# Tuning a minibinder against a SAM-dependent methyltransferase

The starting design was a 64-residue minibinder directed at a SAM-dependent methyltransferase from Secundilactobacillus collinoides. All structures and binding effects here are model predictions, and experiments might show something different.

Target sequence: MNLNGRLICEFGAAGNVAAICGAFGDELHALGLHYQVPFFFPETTAYQQLLEKHGFEVTDILAYDRPTILQGGMQGLGNWVQQFFESDLSCLSDTQQEMVIAHMADHLQDKLWVDDHWEADYRRLRVVARKIN

Starting binder: MTEEEAKNFKPKKGWNYNFVFDKDGKLHAAILPYENKHPGGFSKKEKEELPEWAAKRLERILKR

The binder's first strand ran alongside a target strand, with binder Y17, F19 and F21 making backbone hydrogen bonds to target E10, I8 and R6. Its first helix lay over target R6, I8 and V128, and its second over L50, L51, H54, F56 and K131. A binder loop reached an aromatic patch around target F39.

Each variant was built on the best design so far, the incumbent, and compared with it. Mutations always refer to the binder.

## 1. E59I

E59, in the binder's second helix, formed a salt bridge with target K131. The predicted outcome for E59I was a loss of affinity.

Isoleucine still touched K131 but could not pair with its charge, which probably accounted for the cost. Some binder contacts with target V37, F39 and F40 also disappeared. The starting design remained the incumbent.

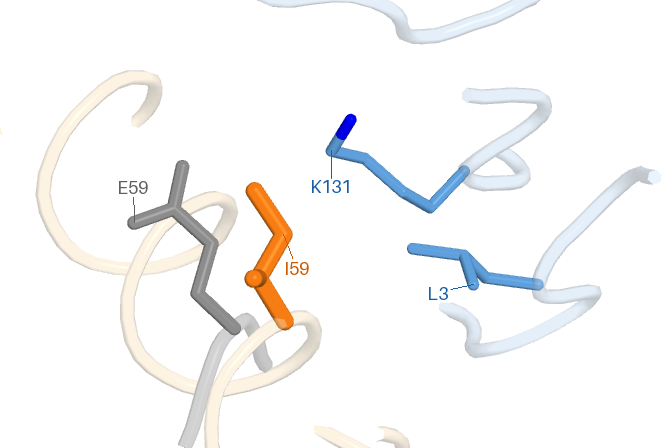
E59I beside target L3 and K131, with the old side chain in gray, the new one in orange and target residues in blue. Dashes in these pictures mark polar contacts in a single prediction; the text counts only contacts that most of the models share.

## 2. L58Y

Binder L58, in the same helix, rested against target G5, F56 and K131. With L58Y present, the binder's predicted hold loosened.

No reliable bound arrangement emerged, so the tyrosine's contacts were unknown. Its larger, rigid ring may not have fitted the leucine's space. L58 was kept.

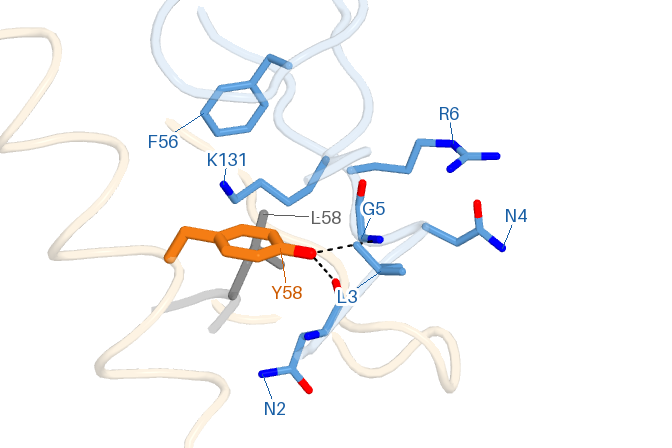
L58Y with target G5, F56, K131 and nearby residues.

## 3. Y17A+H38N

Y17, on the binder's first strand, lay against target I8, C9 and E10 and hydrogen-bonded to R126, while binder loop residue H38 touched target F39. Taken together, Y17A+H38N appeared to favor binding in the model, and this variant became the incumbent.

A17 retained only the backbone bond to target E10, and N38 grazed target F39, F41 and F84. Binder K10 and P11, however, now reached target R66. Removing the tyrosine may have let their loop settle closer, although neither mutation was tested alone.

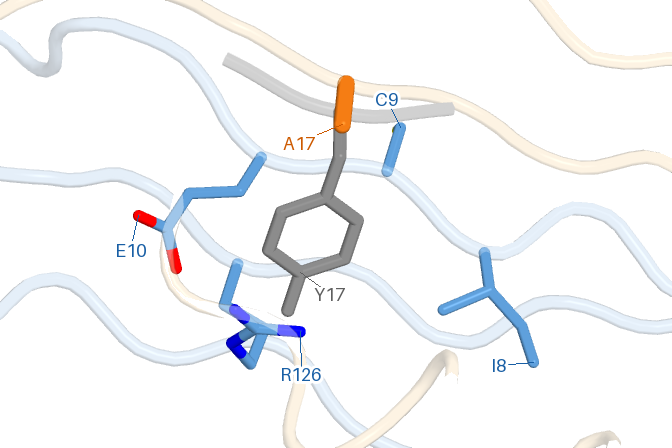
Y17A with target I8, C9, E10 and R126.

## 4. E3Y

E3, in the binder's first helix, made a salt bridge with target R6. The model's guess was that E3Y weakened binding, so E3 stayed.

Tyrosine leaned on target R6 and I8, but the ion pair was gone, and binder A6 and K7 lost contact with target I8 and V128, respectively. The ring probably anchored the helix less well.

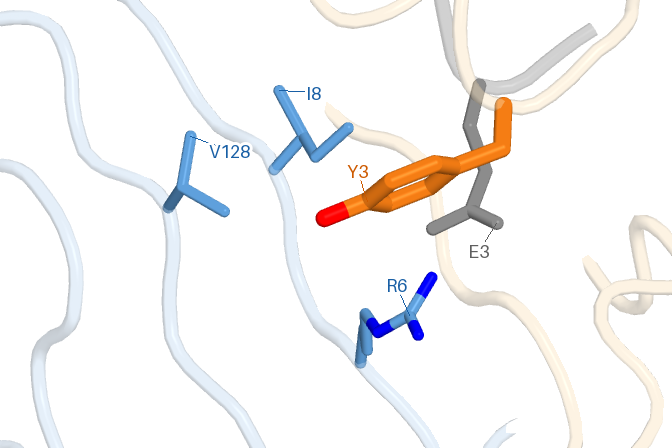
E3Y with target R6, I8 and V128.

## 5. K44L

K44, in the binder's second helix, sat against target F40. One would expect the K44L variant to bind more weakly than the incumbent, and it was set aside.

Leucine lay along target Q36 through F39 instead, bonding to P38 through its backbone. Meanwhile, binder K47 lost its interactions with target F11, F40 and Y47. The shift seemed to sacrifice more useful contacts than it created.

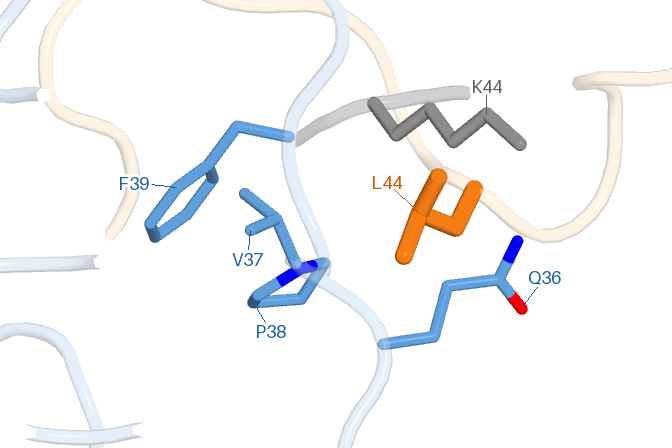
K44L with target Q36, V37, P38 and F39, the old binder overlaid on the new pose.

## 6. K23D+L32I

Both positions lay in binder loops: K23 touched target N4, and L32 had no consistent contact. The computed verdict on K23D+L32I was a loss, and the pair was dropped.

D23 still met N4, and I32 found no stable partner. Binder K10 left target R66 while binder F19 gained contact with target I8. These changes did not clearly explain the result or implicate either mutation.

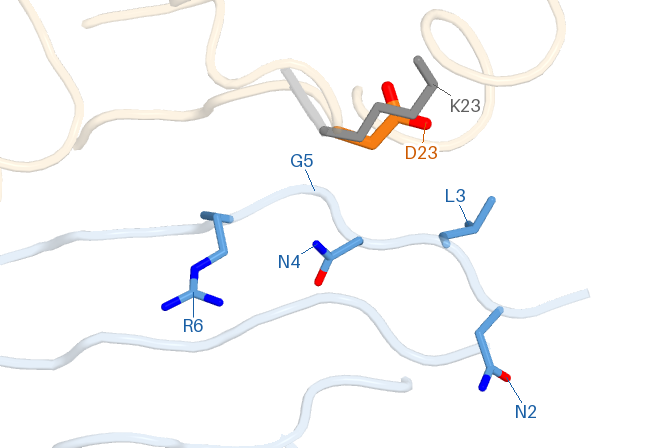
K23D with target N2 through R6.

## 7. F21W

Binder F21 made a backbone bond to target R6 and laid its ring on I8. The predicted outcome for F21W was a large loss of affinity, so F21 was retained.

The model could not place this variant with confidence. Tryptophan may have been too bulky for a position where the two strands paired.

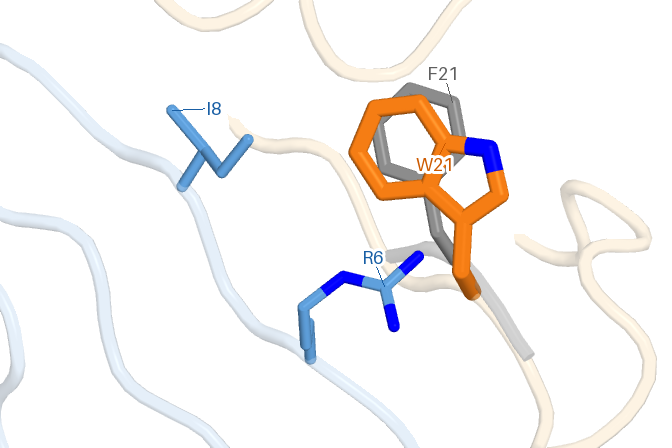
F21W with target R6 and I8.

## 8. D22L

D22, in the loop after the binder's first strand, only brushed target N4, G5 and R6. With D22L in place, the modelled grip slackened, and the incumbent stood.

Leucine contacted target R6 and I8 and made the backbone bond to R6, while binder N18 now bonded to target E10. This suggested that the strand pairing had slipped by one residue. Binder K7 also lost target I8 and V128, so the new alignment probably disturbed the first helix.

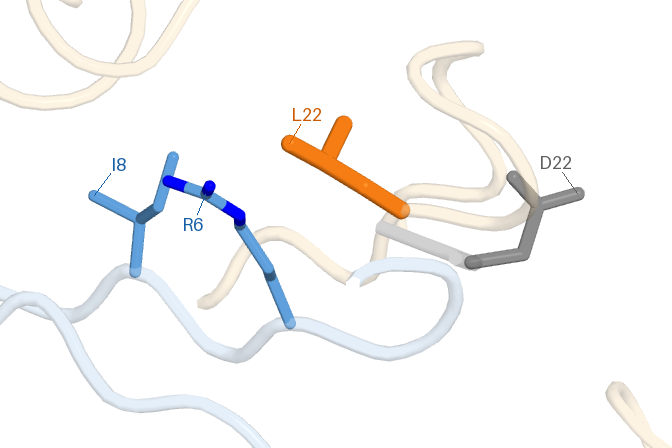
D22L with target R6 and I8, the old binder overlaid on the new pose.

## 9. K23D+E35D

Binder K23 touched target N4, whereas loop residue E35 had no regular partner. As a pair, K23D+E35D appeared binding-neutral in the prediction and was not carried forward.

D23 kept the N4 contact, and D35 remained unengaged. Binder N36 gained a hydrogen bond to target Q83 as binder K10 lost target R66, changes that may have offset each other.

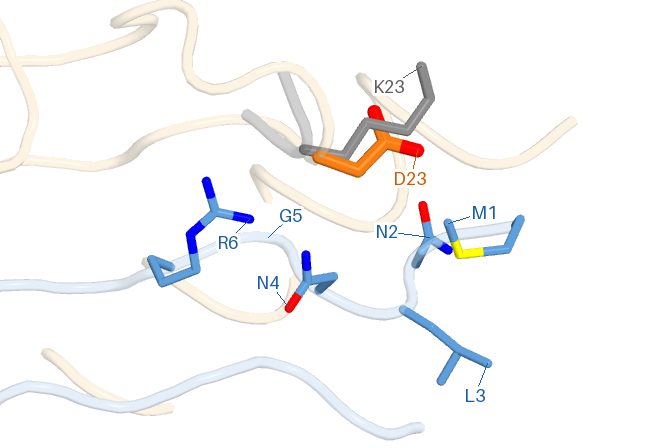
K23D with target M1 through R6.

## 10. N18V+K23D+N36P

Binder strand residue N18 rested on target C9, K23 touched target N4, and loop residue N36 skimmed target Q83 and F84. The model suggested that N18V+K23D+N36P strengthened binding, making this the new incumbent.

All three positions kept their partners, while binder N38 and P39 gained contacts with target F39 and V17, respectively. Valine favors strands and suits a nonpolar neighbor like cysteine, and proline can stiffen a loop. Either might have helped, but no single mutation could be credited.

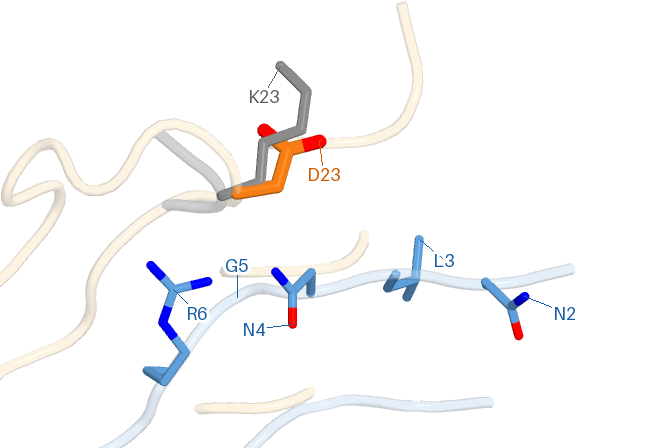
K23D with target N2 through R6.

## 11. K13E

Binder loop residue K13 made glancing contact with target T68, Q71 and Y122. The K13E variant would be expected to bind about as tightly as the incumbent, which was kept.

Glutamate settled against T68 and Y122 without forming a salt bridge. Tolerance of the reversal suggested that charge mattered little here.

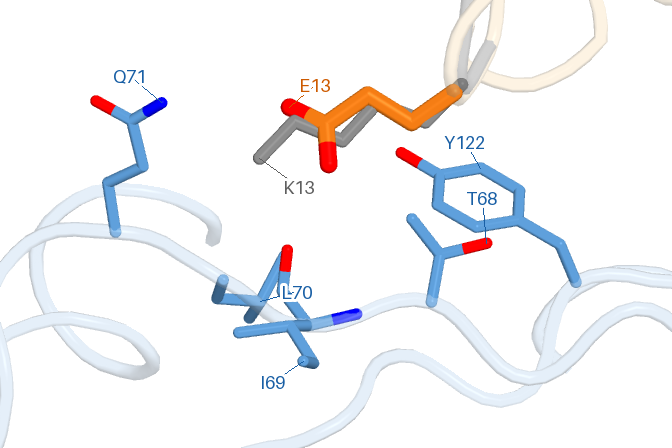
K13E with target T68, Q71, Y122 and nearby residues.

## 12. K10I

K10, in the same binder loop, lay just within reach of target Y64, R66 and R126. For K10I, the computed verdict was a gain, and the variant took over as incumbent.

Isoleucine nestled against R66, and binder K13 added a backbone hydrogen bond to that arginine. The change plausibly removed repulsion from two target arginines while offering a nonpolar surface to the carbon chain of R66.

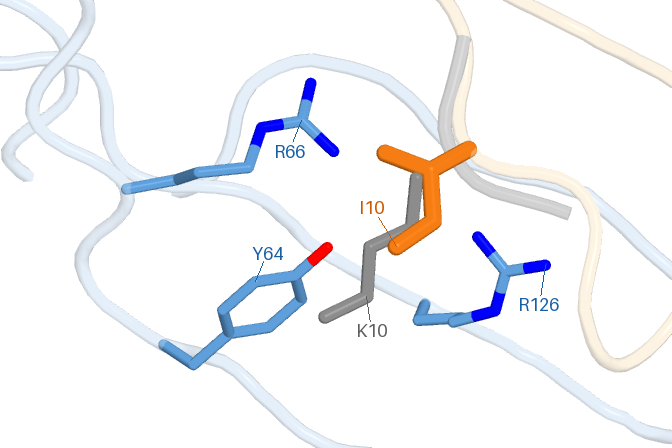
K10I with target Y64, R66 and R126.

## 13. P39S

Binder loop residue P39 sat among target V17, F39, W80 and F84. The prediction for P39S was reduced affinity, so proline stayed.

Serine retained only F39, and binder G40 lost its backbone bond to target G12. A small polar residue probably filled this hydrophobic patch poorly and left the loop less constrained.

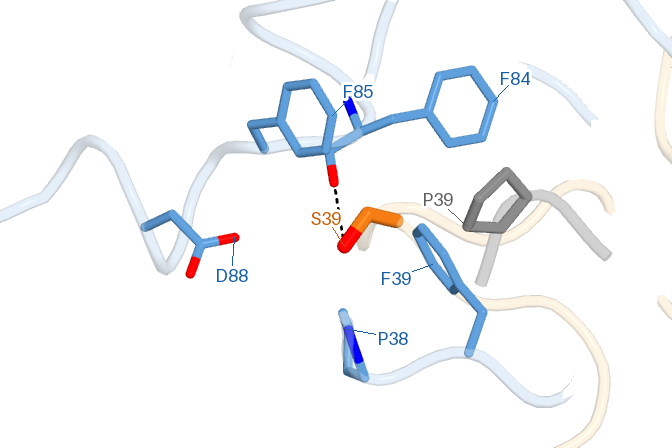
P39S with target F39, F84 and nearby residues, the old binder overlaid on the new pose.

## 14. K47L

K47, in the binder's second helix, lay against target F11 and P42 and hydrogen-bonded to target F40 and Y47. Once K47L was present, the predicted hold tightened, and this variant became the incumbent.

Leucine gave up the bond to the F40 backbone but fitted against F11, F40 and P42, keeping the backbone bond to Y47. These nonpolar surroundings likely suited it better than a charged lysine.

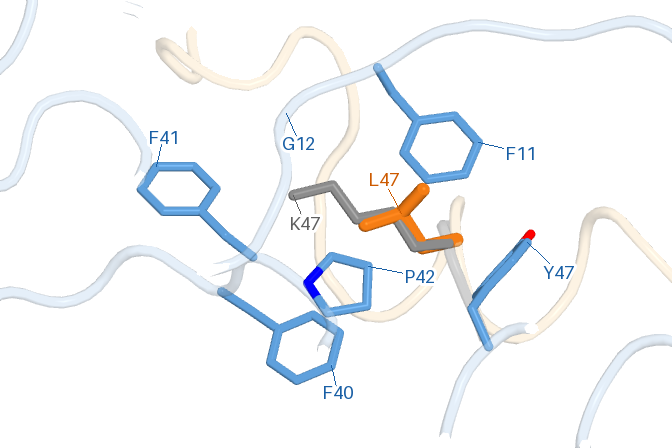
K47L with target F11, F40, P42, Y47 and nearby residues.

## 15. E3D

Binder E3 both leaned on target R6 and paired with its charge. On its own, E3D appeared to disfavor binding strongly in the model and was rejected.

Aspartate formed salt bridges with target R6 and R130, yet binder A6 and K7 lost target I8, and K7 also lost V128. The shorter side chain may have pulled the helix off its hydrophobic seat. As with E3Y, contacts gained at this position came with losses further along the helix.

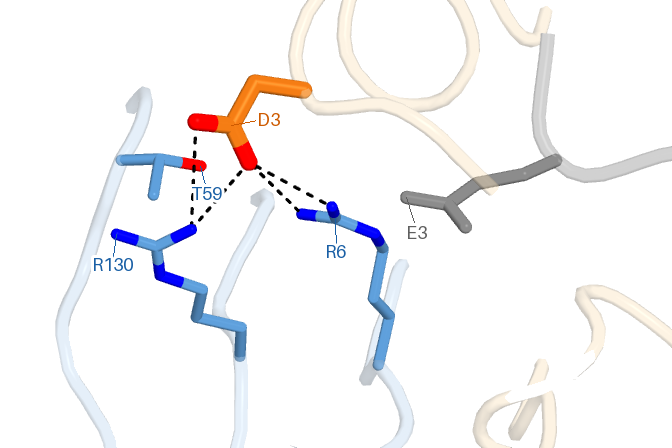
E3D with target R6, T59 and R130, the old binder overlaid on the new pose.

## 16. K7A+F21N+F42Y

Binder K7 lay across target I8 and V128, F21 covered target I8, and loop residue F42 touched target F11. The model's estimate was that K7A+F21N+F42Y weakened binding greatly, and none was adopted.

A7 and N21 kept their backbone bonds to target R126 and R6 but lost their side-chain contacts, while Y42 still met F11. Binder P11 and K13 also lost their bonds to target R66. Uncovering I8 from two sides was a plausible cause, though the individual effects could not be separated.

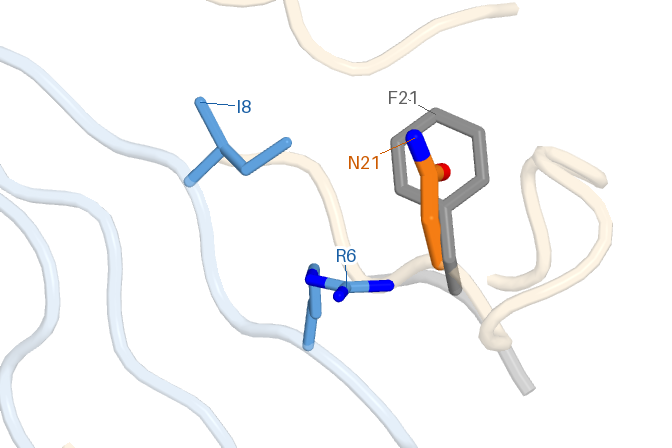
F21N with target R6 and I8.

## 17. F21M

Binder F21 still bonded to the backbone of target R6 and rested on I8. One would expect the F21M variant to bind about as well as the incumbent, so F21 remained.

Methionine preserved the backbone bond and lay against R6 instead of I8. Together with F21W, this suggested that a medium-sized hydrophobic side chain sufficed and that an aromatic ring was not essential.

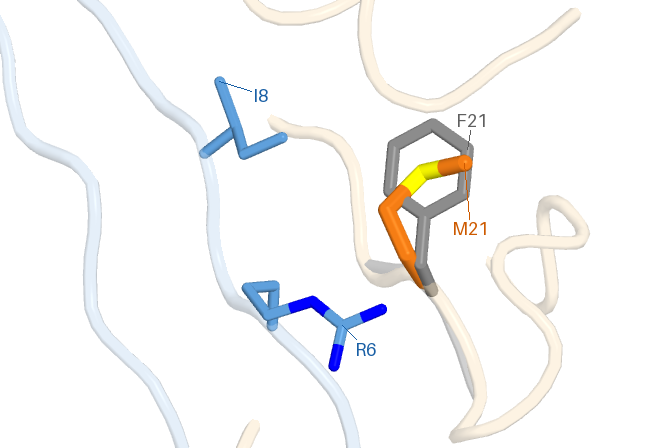
F21M with target R6 and I8.

## What the target wants from a binder

The best design was variant 14, carrying K10I+Y17A+N18V+K23D+N36P+H38N+K47L. Its interface was confidently modelled, and its predicted binding was far better than that of the starting design.

Final binder: MTEEEAKNFIPKKGWNAVFVFDDDGKLHAAILPYEPKNPGGFSKKELEELPEWAAKRLERILKR

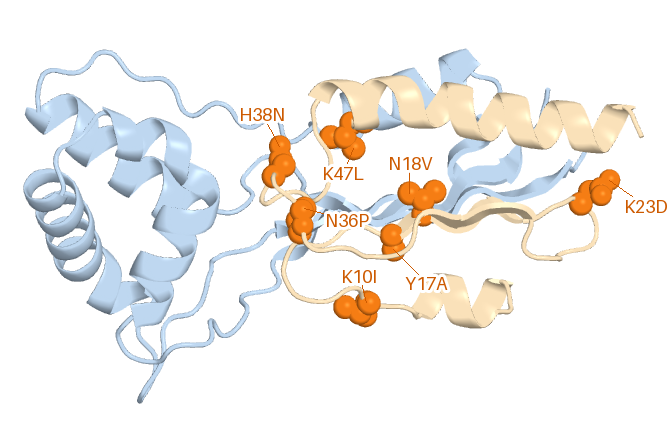
The final complex, with the target in pale blue, the binder in pale orange and side chains that differ from the start as orange spheres.

The predictions favored a binder strand paired through positions 17, 19 and 21 with target E10, I8 and R6, with phenylalanine or methionine at 21. They also favored nonpolar side chains at four other binder positions: isoleucine at 10 against target R66, proline at 39 in the aromatic patch, leucine at 47 against target F11, F40 and P42, and leucine at 58 beside target F56. A17, V18, D23, P36 and N38 entered only in combinations, so their individual value remained uncertain.

Among charged binder residues, the predictions favored keeping glutamate at 3 for target R6 and at 59 near target K131, along with K44 and D22. Position 13 accepted either charge. They argued against larger rings at 21 or 58, a shorter acid at 3, serine at 39, and new contacts that came at the price of displacing the strand or either helix.